The target, a bacterial DUF5615 domain-containing protein: MNILDENVLESQRQLLMKWGVSIHQIGQDVGRKGMDDEEIIPFLLTLRQPTFFTQDSDFFKRSLCHSRYGLIHLDVDEMEAATFIRRLLRHREFDTYAKRMGVVIRASHMGLSVWRLHVEQEEHFAWKD

The starting design, a 63-residue minibinder: QKRVYSEEEIEELEKSFEEFEKWLAKRGYKYQIYEDFESENEMLEHMEEVAKNIESFKELLEQ

In silico complex, binder last:
Amino acid sequence: MNILDENVLESQRQLLMKWGVSIHQIGQDVGRKGMDDEEIIPFLLTLRQPTFFTQDSDFFKRSLCHSRYGLIHLDVDEMEAATFIRRLLRHREFDTYAKRMGVVIRASHMGLSVWRLHVEQEEHFAWKD
Amino acid sequence: QKRVYSEEEIEELEKSFEEFEKWLAKRGYKYQIYEDFESENEMLEHMEEVAKNIESFKELLEQ
Repeated sequence: MNILDENVLESQRQLLMKWGVSIHQIGQDVGRKGMDDEEIIPFLLTLRQPTFFTQDSDFFKRSLCHSRYGLIHLDVDEMEAATFIRRLLRHREFDTYAKRMGVVIRASHMGLSVWRLHVEQEEHFAWKD
Repeated sequence: QKRVYSEEEIEELEKSFEEFEKWLAKRGYKYQIYEDFESENEMLEHMEEVAKNIESFKELLEQ
């Protein structure tokens, strides 16, 4: 499941839907309004292969890696969120739900910084491959 | 690694999940898990994992 944080702009959600990306949003069609970080993580554990997209940098922590979800910090402008979500979903390393399980990613204009479960080294990927 | 579920086990998992979904709904959660399981066994494995941890999830979600 592709899950948007509650504060991802509606314009960005609409772009993703227009592009045919399967998405759900916290507080709109999944979860509840006003969920904090301490509620979001356990809620993700109840979902099937969730990829959680947020602009909150608190989600980019190696300690949050878990086999049952992927966390994607979009370190870009709020009007660019949909574009970078689509770029990530098209990236060869992360283009399936299964490939995103156990990762914590920071996505920016510079590329991807990645923590993986049981891996001590932060990995880096360019956008083009 | 795939385990076989009896009819009784399936019924118990369905009941546990229905109760958890009702518990969530009472607290304002929207919850749906019907996204793209490749098989019934994959769905049952997911349900079993969630069901094993329902009380822990309730504690964490009730803060």

The site centered on the target's helical P42, F43, L45 and T46, flanked by the Q28 to M35 loop and by L47, R48 and R68. The binder met it mainly with its second helix and the preceding loop. All structures and outcomes here were computed, and none was checked by experiment.

K30I+H46F was predicted to boost binding and became the parent. In the binder's loop, I30 gave up lysine's hydrogen bond to the backbone of target Q28 but kept the packing against D29 and V30 and the backbone bond to G31. On the second helix, F46 lost histidine's hydrogen bonds to target T46 and R68 while still lying against L47 and R48. Nonpolar packing may have outweighed those bonds, though neither substitution was tested alone.

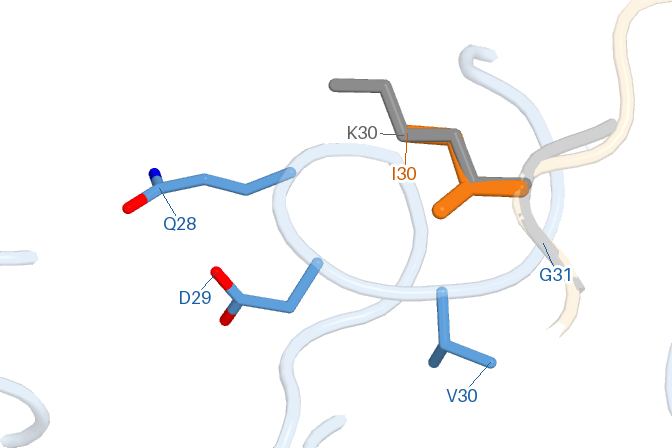
K30I, with the old side chain gray, the new one orange, and target Q28, D29, V30 and G31 blue. Each close-up shows one of several predicted models, with close polar atoms joined by dashes; the text follows the consensus of the predictions, so the two can differ.

Y31L+Y34K+L60M was strongly disfavored by the calculation. In the parent, Y31 covered target F43, T46 and L47 and hydrogen-bonded to the T46 backbone, Y34 engaged M1, S22 and H24, and L60 touched P42. The mutant could not be placed reliably, so blaming the lost tyrosines is only an inference.

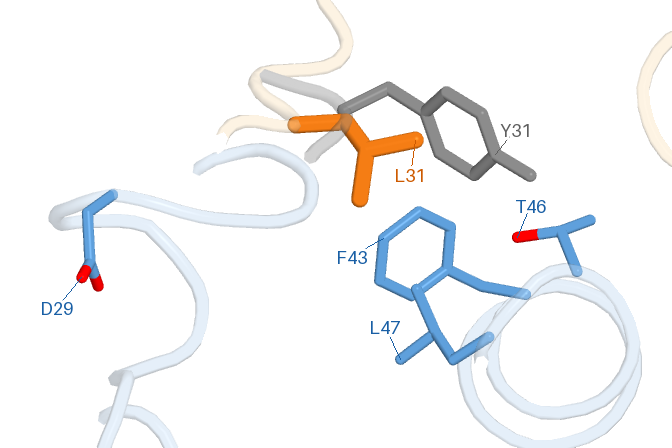
Y31L beside target F43, T46 and L47.

With Q32P+E42D the modelled interface improved, and both were kept. Q32 had only grazed target M1, whereas P32 sat against M1 and V30, perhaps also stiffening the loop. The shorter D42 lost its salt bridge to target R48, but binder E45 and E49 took up that arginine.

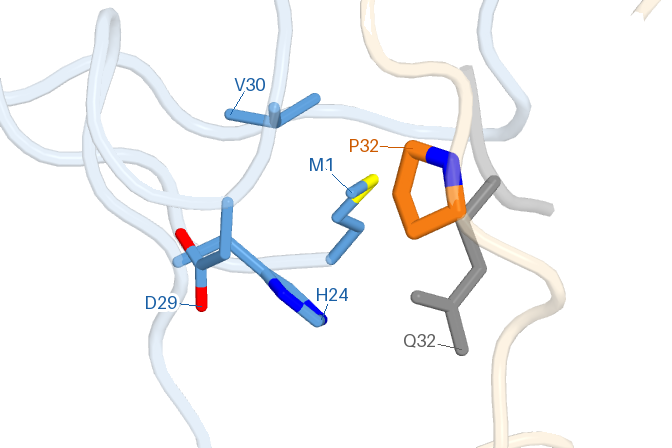
Q32P near target M1 and V30.

P32I+F46Y+F57M made the modelled interaction much weaker. I32 exchanged target M1 for H24, Y46 added a hydrogen bond to the T46 backbone, and M57 reached L45 as well as T46. Meanwhile binder E45 and E49 lost their salt bridges to R48, which may have cost more than the new contacts supplied.

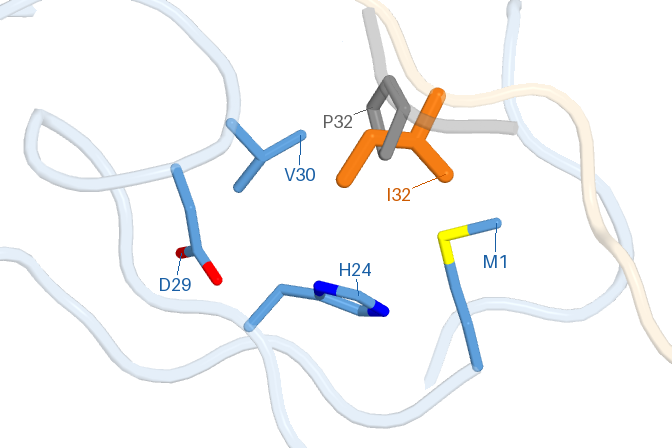
P32I with target M1, H24 and V30.

The predicted effect of G28W+E45Y was strongly negative. No trustworthy pose emerged, leaving the cause open. Tyrosine could not preserve E45's salt bridge to target R48, and tryptophan may have been too bulky where the loop glycine skirted target G31 and R32.

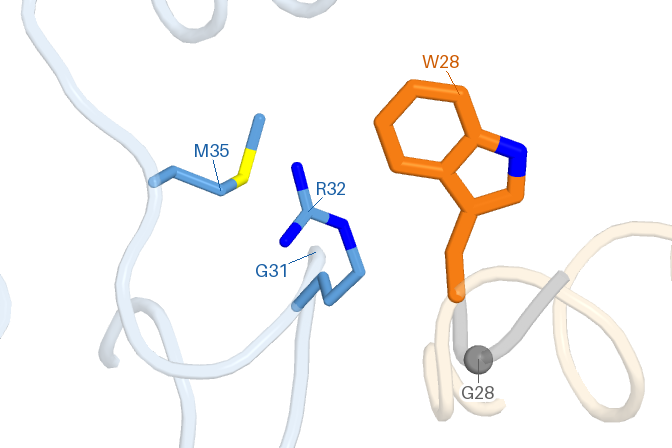
G28W laid onto the parent's pose, by target G31, R32 and M35.

L61F was predicted to diminish binding. Near the end of the second helix, both side chains rested on target F43 and T46, so the contacts offered no explanation. The larger, stiffer ring may simply have fitted less well.

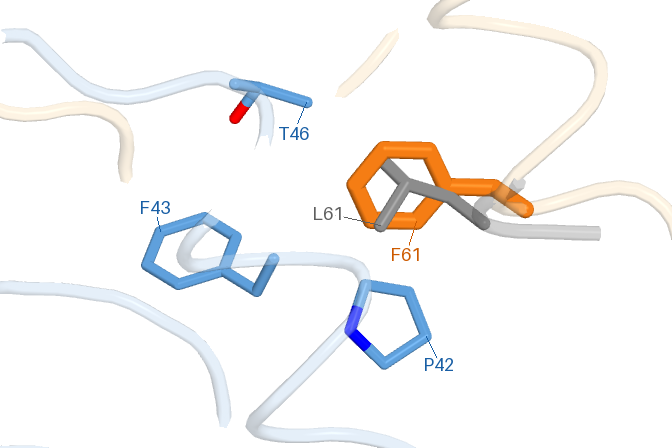
L61F against target P42, F43 and T46.

Under P32F+F57H the modelled interface deteriorated. F32 only brushed the target, losing proline's packing on M1 and V30, and H57 put a more polar ring against target L45 and T46. Binder D42 regained its salt bridge to R48, but E45 and E49 lost theirs.

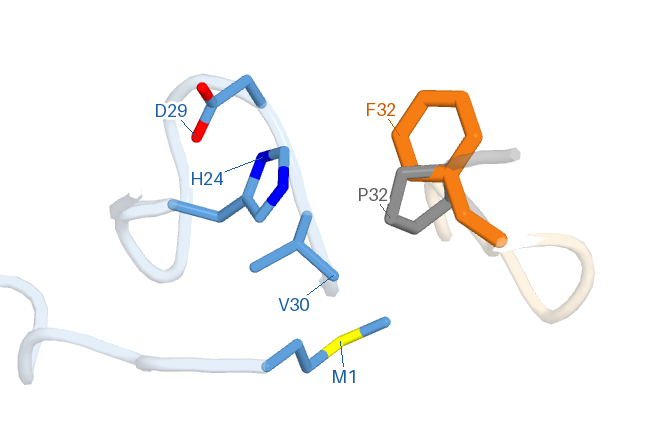
P32F near target M1, D29 and V30.

The calculation favored L61V, which was carried forward. Valine withdrew from target F43 and scarcely reached T46, while binder D42 paired with R48 and binder Q63 settled on P42. Together with the phenylalanine result, this suggested that less bulk here let the rest of the helix seat better.

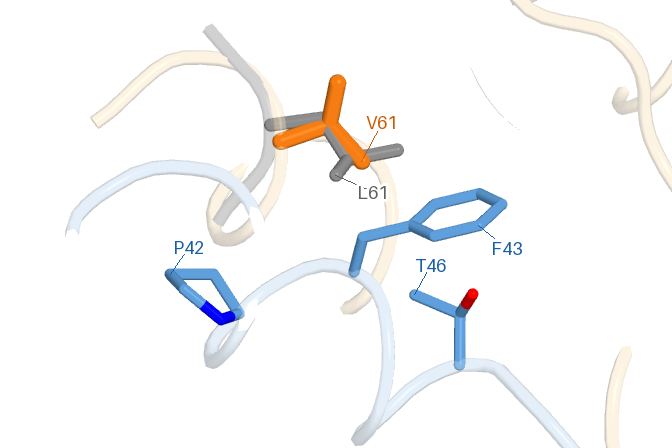
L61V against target P42, F43 and T46.

E7K+S39D+F57L left the modelled interaction far weaker. Binder positions 7 and 39 had no lasting contact before or after, and L57 kept phenylalanine's contact with target T46 and added L45. Binder E45 lost its salt bridge and L60 left target L45, but Y34 gained contacts, so the size of the drop was not clearly explained.

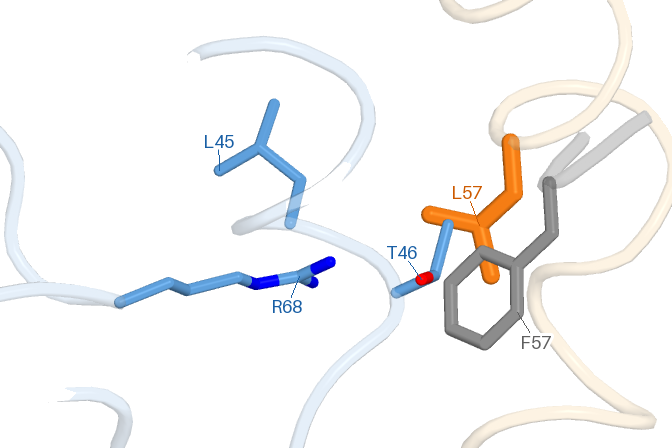
F57L beside target L45, T46 and R68.

For S16E+K22E+M43E the predicted effect was positive, and this mutant became the parent. None of these helical positions held a steady contact with the target, before or after. Elsewhere, binder Y29 hydrogen-bonded to target E39 and binder Y34 to the R48 backbone, while the D42 and E45 salt bridges disappeared. Extra negative charge might suit a site bordered by arginines, but any benefit appeared indirect.

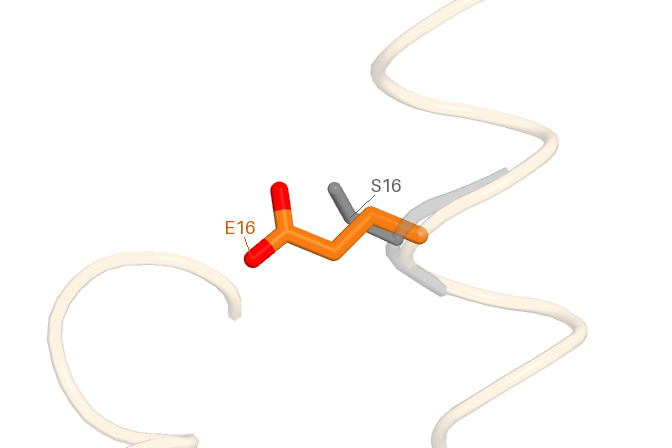
S16E, with the old binder laid onto the new pose and no target residue near enough to draw.

R27N+Y29F left predicted binding essentially unchanged and was not kept. F29 retained the ring's packing on target G31, R32, M35 and F43 but lost the hydrogen bonds to R32 and E39. The backbone of N27, at the end of the first helix, gained one to R32. Either the changes offset each other or the hydroxyl mattered little.

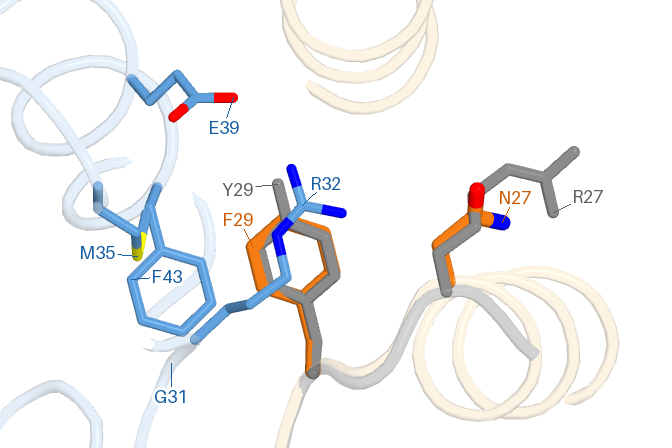
R27N+Y29F among target G31, R32, M35, E39 and F43.

The modelled interaction got stronger with N53Y+I54K, and both passed into the parent. On the second helix, N53 had touched only target L45, whereas Y53 extended to H66 and R68, whose flat side-chain groups make good partners for an aromatic ring. K54 just grazed target T46, so the tyrosine was the likelier contributor, although it was not isolated.

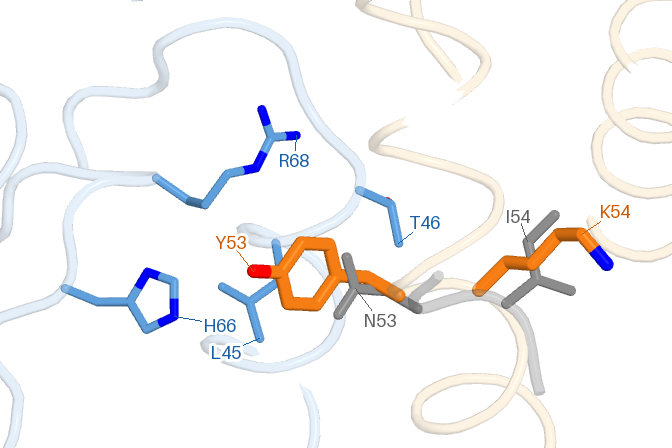
N53Y+I54K with target L45, T46, H66 and R68.

Y31R+F46L was predicted to diminish binding sharply. R31 kept none of tyrosine's contacts with target F43, T46 and L47, and L46 held R48 but let go of L47. Binder Y53 also slipped off H66. Stripping two rings from this largely nonpolar patch probably did the damage.

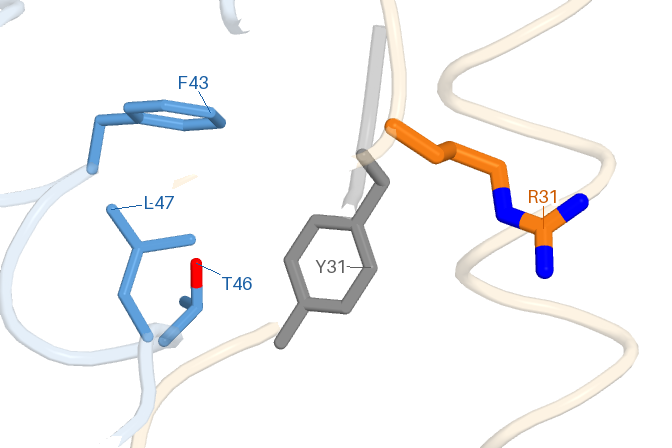
Y31R beside target F43, T46 and L47.

Y34F+F37Y was about neutral in the calculation, so the parent stood. In the loop, F34 lost the hydrogen bond to the target R48 backbone but added L47 to its packing on M1 and R48. Y37 lay against R48 just as phenylalanine had. Either ring seemed acceptable at these positions.

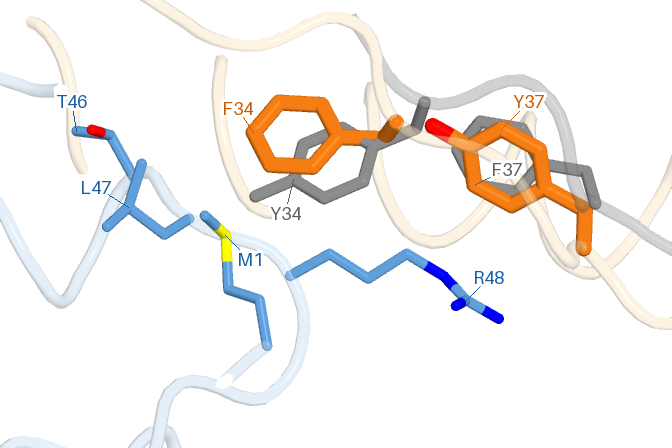
Y34F+F37Y around target M1, L47 and R48.

With E18G+F57L the modelled interface deteriorated badly. In this parent F57 nestled among target M35, P42 and F43; leucine made no stable contact, and the binder shifted. Position 18 lay outside the interface, but glycine could have destabilized the first helix, so either substitution may have contributed.

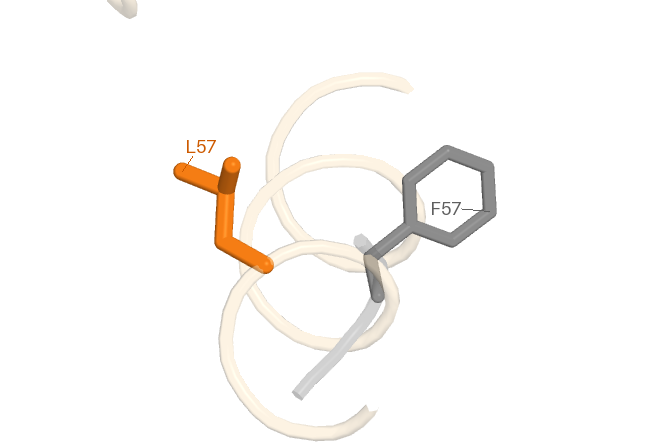
F57L, with the old binder superposed on the new pose and no target residue within drawing range.

F46S+V50N had a negative predicted effect. S46 still touched target R48 but no longer L47. N50 kept valine's contact with T46 and added hydrogen bonds to its backbone and to R68, while binder E49 and Y53 lost R68 and H66, respectively. The new polar bonds apparently did not repay the lost packing.

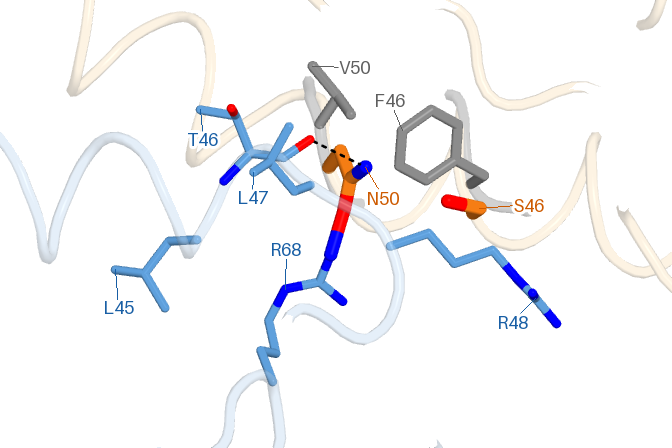
F46S+V50N with target T46, L47, R48 and R68.

The best design carried S16E+K22E+K30I+Q32P+E42D+M43E+H46F+N53Y+I54K+L61V, and its confidently modelled interface was far better than the starting one.

Its sequence: QKRVYSEEEIEELEKEFEEFEEWLAKRGYIYPIYEDFESENDELEFMEEVAKYKESFKELVEQ

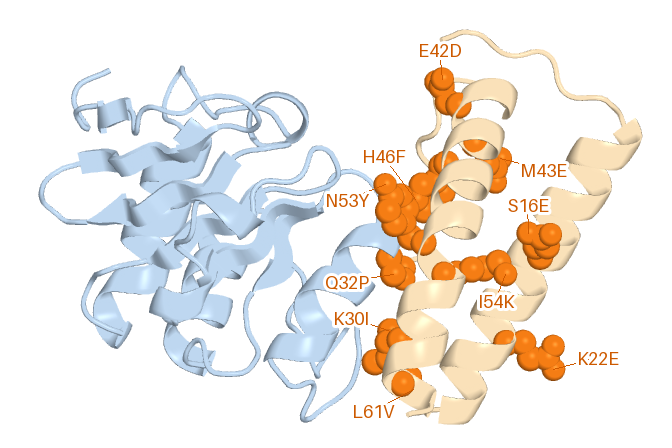
The final complex, with the target pale blue, the binder pale orange, and side chains changed from the start as orange spheres.

Overall, the predictions favored a binder that spread aromatic rings across the target's nonpolar surface. In the loop, that meant Y31 over target F43, T46 and L47, and tyrosine or phenylalanine at 29, 34 and 37, with I30 and P32 alongside and a backbone hydrogen bond to target G31. On the second helix, it meant F46 against L47 and R48, V50 on T46, Y53 reaching H66 and R68, and F57 on M35, P42 and F43. A small valine was preferred at 61, and acidic residues near target R48 may have helped.

The calculations disfavored extra bulk at 61 and every mutant that replaced G28, Y31, P32, F46 or F57, even when new hydrogen bonds formed. Those replacements always came with other substitutions, so the case for keeping each residue is suggestive, and only the preference at 61 was tested by itself.